User: The target is a SnoaL-like domain-containing protein from Actinomycetes, possibly one domain of it: MTAATREVFERYHACWEARDPDRIAELHTADSVFHLHSGQAPVRGRAAVREAAAGMFALVPDLAFTFVSLRTGEDFWVVQWKLTGTSVSGAAVDVDLADFVVVENGAVKEKHSYVDGMAMQAALASPEAAGAETH

The starting design is an 81-residue minibinder: SEEAAAYGILLQAYEQYLQSLRRQAARRLSPEQRRRADEKREEELRRGREYLRENRDKVSLAEVRRRFYEFTEEYVEFLNQ

Co-folded model of the target and the binder:
């Protein structure tokens, strides 16, 4: 059970490392929910998941995940990352990310991402504000 | 346990999210409304901690997350009054 969940996690994250929105969406259920908890509404369905992932890669083309921790259960995982990159505006991205993911039949049913929305906005401000990246 | 650590991470994310919502609302709130929003946030944090303490051995992590989301929605409604 936990080993199966870890296998789903590894396949799913490999798609994010490959920056492949189509493959990411294929690993979600048809009615999947993706919710970035930073004041935004959730999106529903594979098409919306694909668009959300594609948008993130478009904004931060070198988006990268540095592993911090993984906890797995029978039908969920909770993973912590450091999310880094440089936005298309030149601003540094350097924020903590936690994902809570619900798995159903080997696919992602729900993905709830928690990021410090104010830190993310500060990281994506003008190049003059890039001084915040030294924190 | 691995599951116990997961509940801790979820609680931390819930607390940080409530704080982020409060901070994002700040510009549209009067000083008095900010004080009430801080009091309400503390109330919702206590509800979350109490719920987790009483239920972590009785319900799934996904159910705890859904309940925390319900508490968060109540806070959002409060902030938008």
């Amino acid at each position: 059970m936990t080993a199966a969940t870890r296998e789903v996690f590894e396949r799913y994250h490999a798609c994010w490392e490959a920056r492949d929105p189509d493959r990411i969406a294929e690993l979600h259920t048809a009615d999947s929910v993706f919710h970035l908890h930073s004041g935004q509404a959730p999106v529903r369905g594979r098409a919306a998941v694909r668009e959300a992932a594609a948008g993130m890669f478009a904004l931060v083309p070198d988006l990268a995940f540095t592993f911090v921790s993984l906890r797995t259960g029978e039908d969920f995982w909770v993973v912590q990352w450091k999310l880094t990159g440089t936005s298309v505006s030149g601003a540094a991205v350097d924020v903590d990310l936690a994902d809570f993911v619900v798995v159903e039949n080997g696919a992602v049913k729900e993905k709830h991402s928690y990021v410090d929305g104010m830190a993310m906005q500060a990281a994506l401000a003008s190049p003059e504000a890039a001084g915040a990246e030294t924190h | 346990s691995e599951e116990a650590a997961a509940y801790g991470i979820l609680l931390q994310a819930y607390e940080q999210y409530l704080q982020s919502l409060r901070r994002q609302a700040a510009r549209r709130l009067s000083p008095e409304q900010r004080r009430r929003a801080d009091e309400k946030r503390e109330e919702e944090l206590r509800r979350g901690r109490e719920y987790l303490r009483e239920n972590r051995d009785k319900v799934s992590l996904a159910e705890v997350r859904r309940r925390f989301y319900e508490f968060t929605e109540e806070y959002v409604e409060f902030l938008n009054q």

Where does it sit?

Advisor: Binder helices 1 and 3 lie across the target's strands, covering nonpolar F76 and V78, with target R71 toward one end and H35, H37, H112 and Y114 toward the other. All structures and binding effects here are computed, not measured. Each design is compared with the best so far, called the reference.

User: The first design changes binder A to I at position 13 and R to M at position 65. A13 rests against target Y114, and R65 hydrogen-bonds to target H112. Is predicted binding stronger or weaker?

Advisor: Much weaker, with no reliable placement of the binder predicted. Isoleucine may crowd the interface, or the arginine's hydrogen bond may be missed, but the two effects can't be separated.

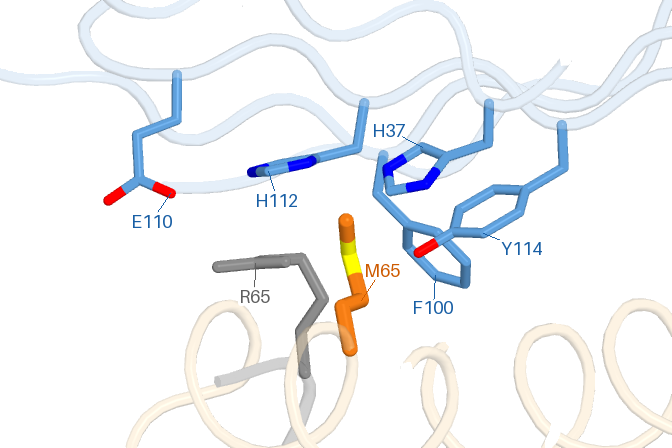
R to M at position 65 near target E110 and H112, with the old side chain gray, the new one orange and target residues blue. Throughout, dashed lines are the polar contacts of just the one model drawn; the text goes by what most predictions agree on, which may be fewer bonds.

User: Binder I9 lies against target V78 and Q80. Would a design with I to Q at position 9 outcompete the reference?

Advisor: No, it is predicted to lose badly, and its position on the target becomes uncertain. A polar amide probably makes a poor substitute for hydrocarbon against the target's valine.

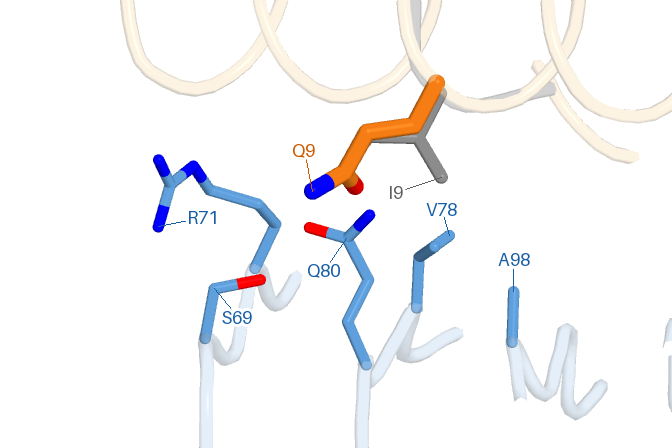
I to Q at position 9, laid onto the reference's pose, near target V78 and Q80.

User: Next are L to F at position 61 and F to I at position 68, in helix 3. L61 touches target F76, while F68 has no consistent contact. Any binding penalty?

Advisor: None; the prediction is a large bonus, and this becomes the reference. Binder F61 reaches target F76, V78 and F100, while I68 still has no consistent partner. Binder E2 gains a salt bridge to target R6 and a hydrogen bond to target T72, and binder Y17 leaves target S38. The larger ring plausibly fills the hydrophobic patch better, though neither edit is tested alone.

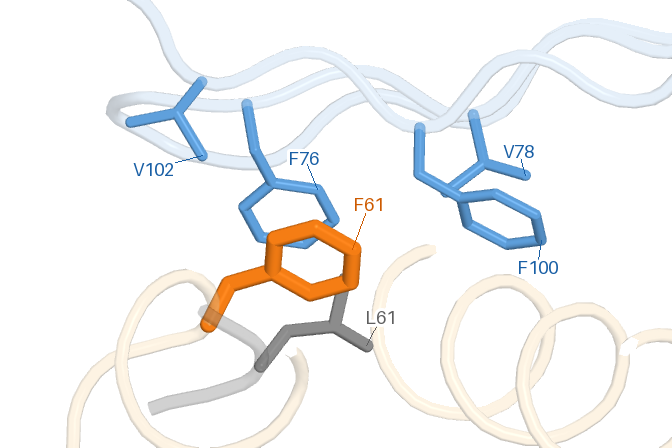
L to F at position 61, with target F76, V78 and F100.

User: Binder Y17 now sits against target H37 and Y114. Is binding preserved with Y to N at position 17?

Advisor: Yes, essentially preserved in the prediction. Asparagine keeps the contact with target Y114 but not H37, suggesting the ring adds little here. The reference keeps its tyrosine.

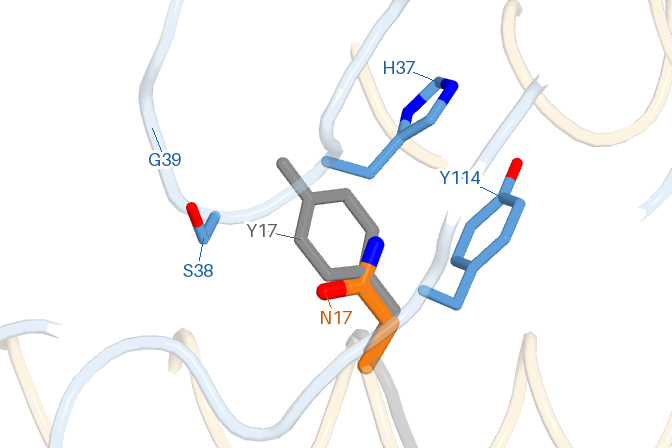
Y to N at position 17, with target H37 and Y114.

User: Binder Y69 leans on target H35 and H37. How's binding affected by Y to V at position 69?

Advisor: Negatively, as modelled, so the edit is dropped. Valine only grazes target H37 and is probably too short to cover the histidines. Binder R65 also rearranges, trading its salt bridge with target E110 for hydrogen bonds to H37 and Y114 and contact with F100.

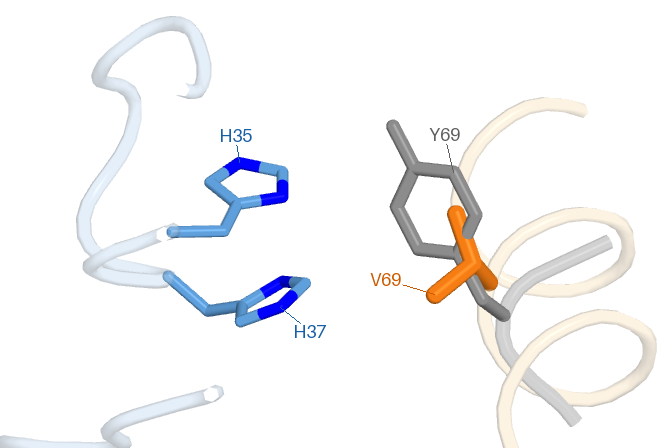
Y to V at position 69, with target H35 and H37.

User: In the reference, binder R65 pairs with target E110 and hydrogen-bonds to H112. What happens to affinity with R to E at position 65?

Advisor: Predicted affinity falls sharply. Glutamate keeps the hydrogen bond but puts a negative charge beside target E110. That repulsion likely outweighs a new hydrogen bond from binder S20 to the backbone of target G117.

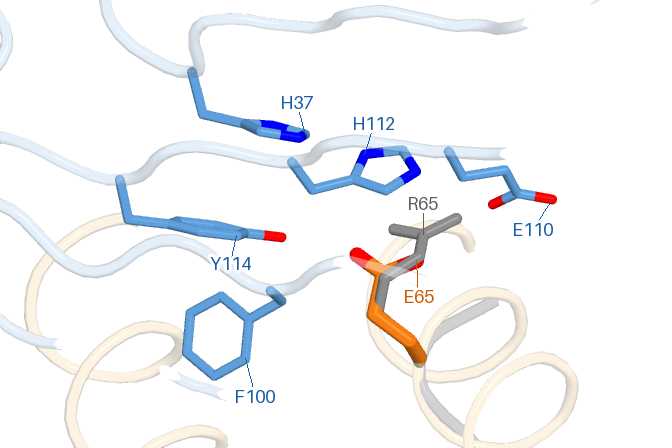
R to E at position 65, with target E110 and H112.

User: Binder E2, at the start of helix 1, forms a salt bridge with target R6, touches R71, and hydrogen-bonds to the side chain and backbone of target T72. With E to F at position 2, is binding stronger or weaker?

Advisor: Much weaker by prediction, and no dependable binding arrangement emerges. Phenylalanine can form neither the salt bridge nor the hydrogen bonds, which probably anchor this end of the helix.

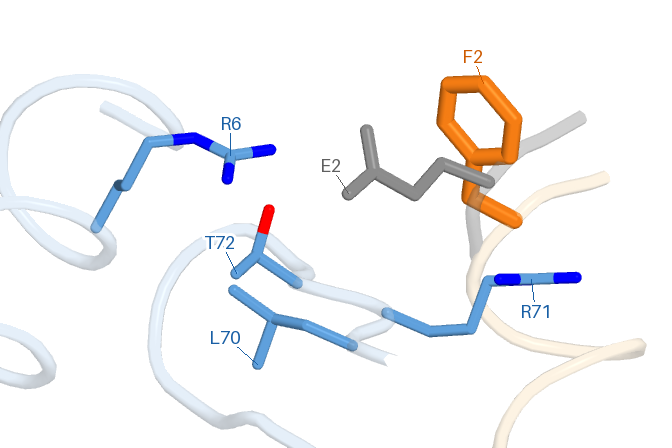
E to F at position 2, with target R6, R71 and T72.

User: Its neighbor E3 rests on target G73 and F76. Would E to D at position 3 outcompete the reference?

Advisor: No, it is expected to lose by a wide margin. Aspartate just brushes target F76. Binder E2 loses its salt bridge and a hydrogen bond to target T72, and binder I9 loses a contact with target F100, though helix 1 gains contacts with target R71 and Y114. The charge is unchanged, so reach seems to matter.

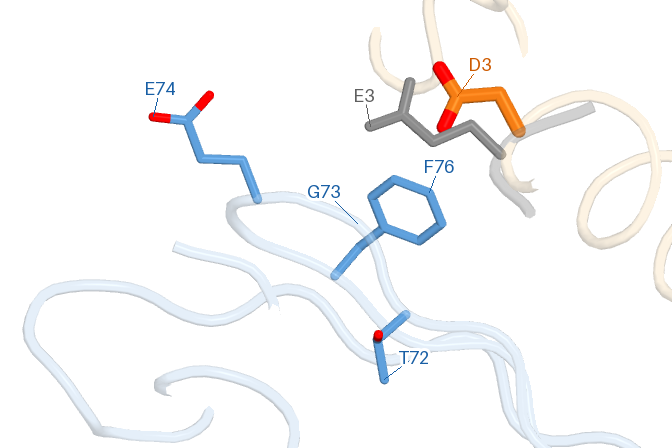
E to D at position 3, with target G73 and F76.

User: Binder A62 touches target V102. Any penalty from A to V at position 62?

Advisor: None predicted, and no bonus either, so the reference stands. Valine meets the same partner. Gains elsewhere, including a salt bridge from binder R66 to target E110, may offset the contacts that binder E2 and E3 lose with target T72 and G73.

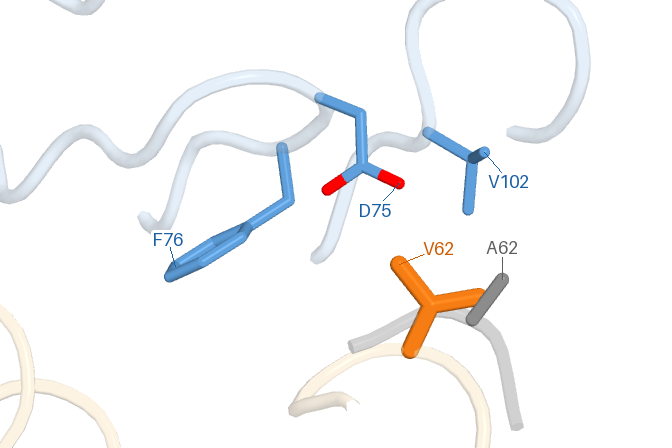
A to V at position 62, with target F76 and V102.

User: Take E to K at position 2 with L to F at position 10. E2 engages target R6, R71 and T72, and L10 touches target F100. Is binding preserved?

Advisor: No, predicted binding is greatly reduced, and the binder has no well-defined placement. Lysine may be repelled by the target's arginines, but the bulkier residue at position 10 could also be responsible.

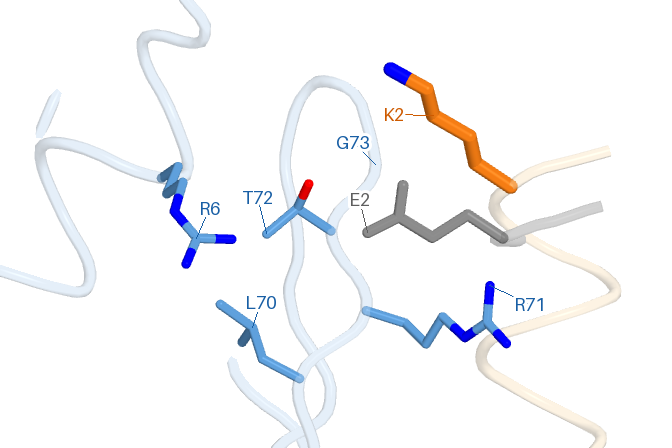
E to K at position 2, with target R6, R71 and T72.

User: How's binding affected by E to N at position 3 plus I to Q at position 9? E3 contacts target G73 and F76, and I9 contacts target V78, Q80 and F100.

Advisor: Very negatively in the prediction, with no trustworthy fit to inspect. The glutamine edit does similar harm alone in the starting design, so it may be enough to explain this. The asparagine's share is unknown.

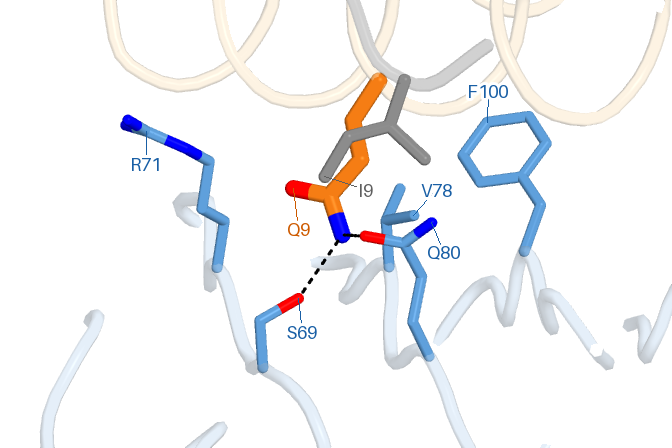
I to Q at position 9, with target V78, Q80 and F100.

User: Binder R65 still holds target E110 and H112. What happens to affinity with R to L at position 65?

Advisor: Predicted affinity rises, making this the reference. Leucine gives up both polar links and settles against target F100, while binder E2 loses some packing with target T72. Extending the hydrophobic patch apparently outweighs the salt bridge. Methionine is also nonpolar, but its poor showing comes paired with the edit at position 13.

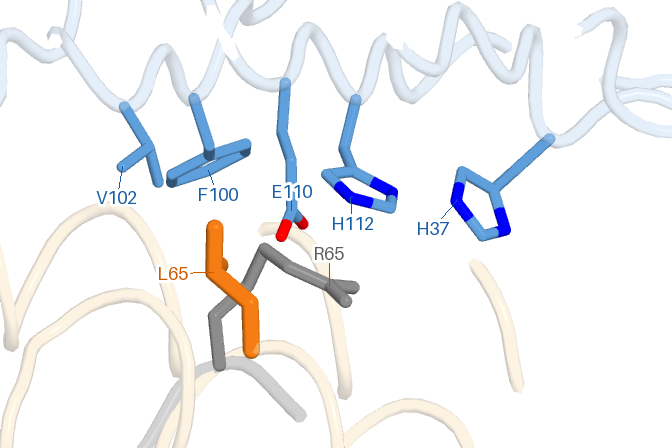
R to L at position 65, with target F100, E110 and H112.

User: Binder A6 nestles against target F76 and V78. Stronger or weaker with A to V at position 6?

Advisor: Much weaker, as computed. Valine keeps both partners and adds target R71, which also gains a salt bridge with binder E2, but binder E3 comes away from target G73 and F76. The branched side chain may wedge the helix out of its close fit.

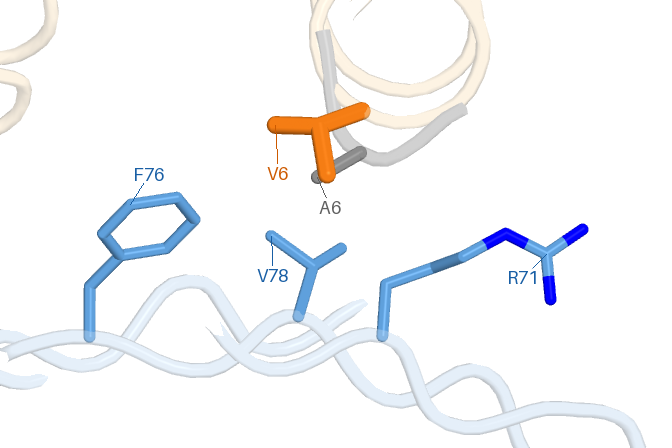
A to V at position 6, with target R71, F76 and V78.

User: Consider A to G at position 6, over the same two target residues, with R to H at position 27, which has no consistent contact. Would that outcompete the reference?

Advisor: No, it is predicted to lose heavily. The binder shifts, glycine only skims target R71 and V78, and binder H27 finds no lasting partner. Glycine removes a packing methyl group and tends to loosen helices, a plausible cause, although the second edit can't be excluded.

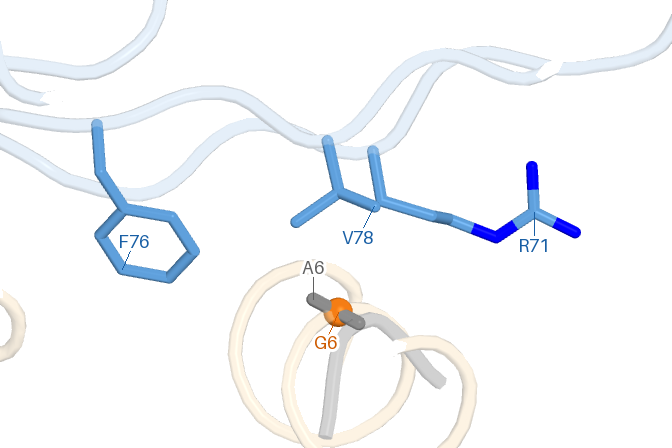
A to G at position 6, with target R71, F76 and V78.

User: In this reference, binder Y17 still meets target H37 and Y114. Is binding preserved with Y to N at position 17 here?

Advisor: Yes, modelled binding is about the same, and the reference is unchanged. Again only the contact with target Y114 remains, so the ring looks dispensable in both backgrounds.

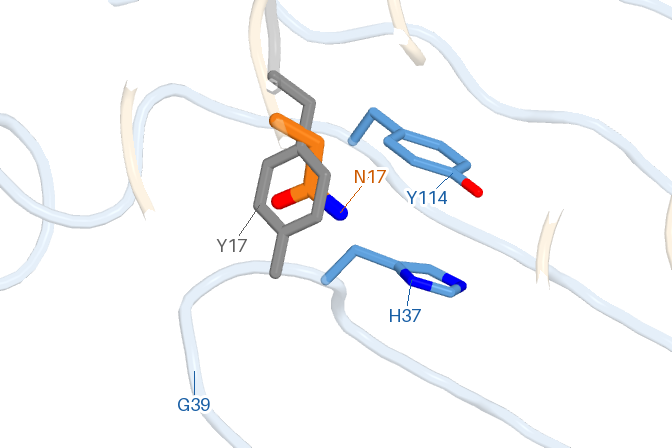
Y to N at position 17, with target H37, G39 and Y114.

User: Binder L10 lies against target F100. Any penalty from L to F at position 10 alone?

Advisor: Yes, a large predicted penalty. The ring still touches target F100, and binder E2 regains packing with target T72, so the contacts don't explain the loss. It does mean the earlier paired result can't be pinned on lysine alone.

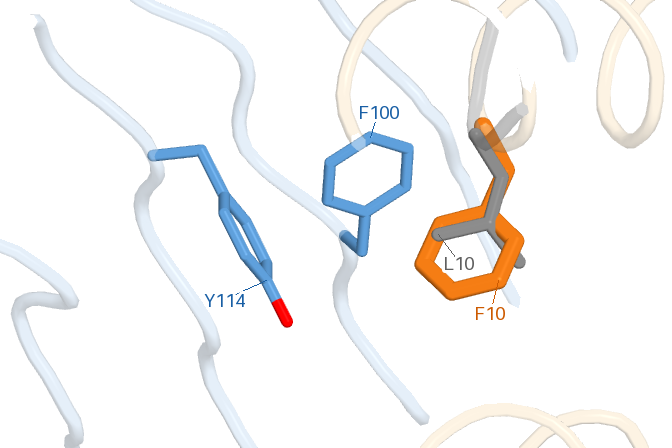
L to F at position 10, with target F100 and Y114.

User: The binder's own T72, in helix 3, has no consistent target contact. How's binding affected by T to E at position 72?

Advisor: Positively, by prediction, and the edit is kept. Glutamate hydrogen-bonds to target H37 and Y114 and rests against the latter, while binder Y17 gains a hydrogen bond to the backbone of target G39. The longer side chain probably reaches donors that threonine cannot.

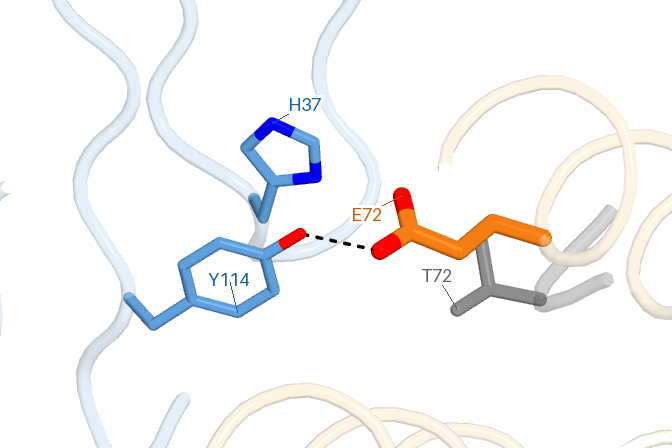
T to E at binder position 72, with target H37 and Y114.

User: Which design is best overall?

Advisor: That one, with this sequence: SEEAAAYGILLQAYEQYLQSLRRQAARRLSPEQRRRADEKREEELRRGREYLRENRDKVSFAEVLRRIYEFEEEYVEFLNQ

It carries F61, I68, L65 and E72, and is predicted to bind far better than the start, with a confidently modelled interface.

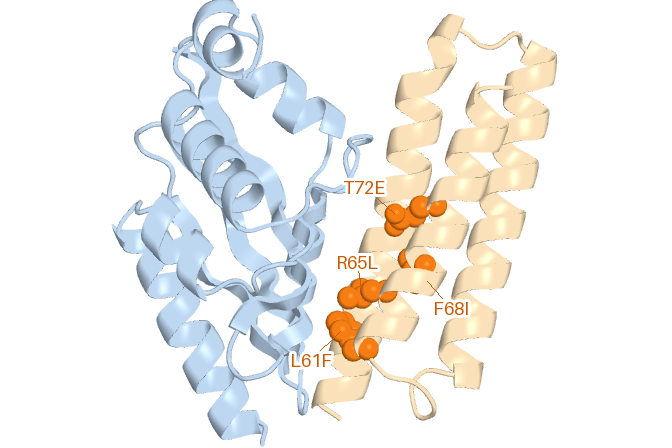
The whole final complex, with the target pale blue, the binder pale orange and side chains that differ from the start as orange spheres.

User: What does this target want from a binder?

Advisor: The predictions favor closely fitted nonpolar side chains over target F76, V78 and F100: binder A6, I9 and L10 from helix 1, and F61 and L65 from helix 3, with F61 tested only alongside I68.

Around that patch, they favor glutamate at binder position 2 for hydrogen bonds to target T72, at position 3 to reach target G73 and F76, and at position 72 for hydrogen bonds to target H37 and Y114. Tyrosine at binder position 69 covers target H35. Binder positions 17 and 62 tolerate the edits tried.

On the binder, the predictions argue against extra bulk at 6 or 10, a polar residue at 9, shorter side chains at 3 or 69, a nonpolar ring at 2, and a negative charge at 65 beside target E110.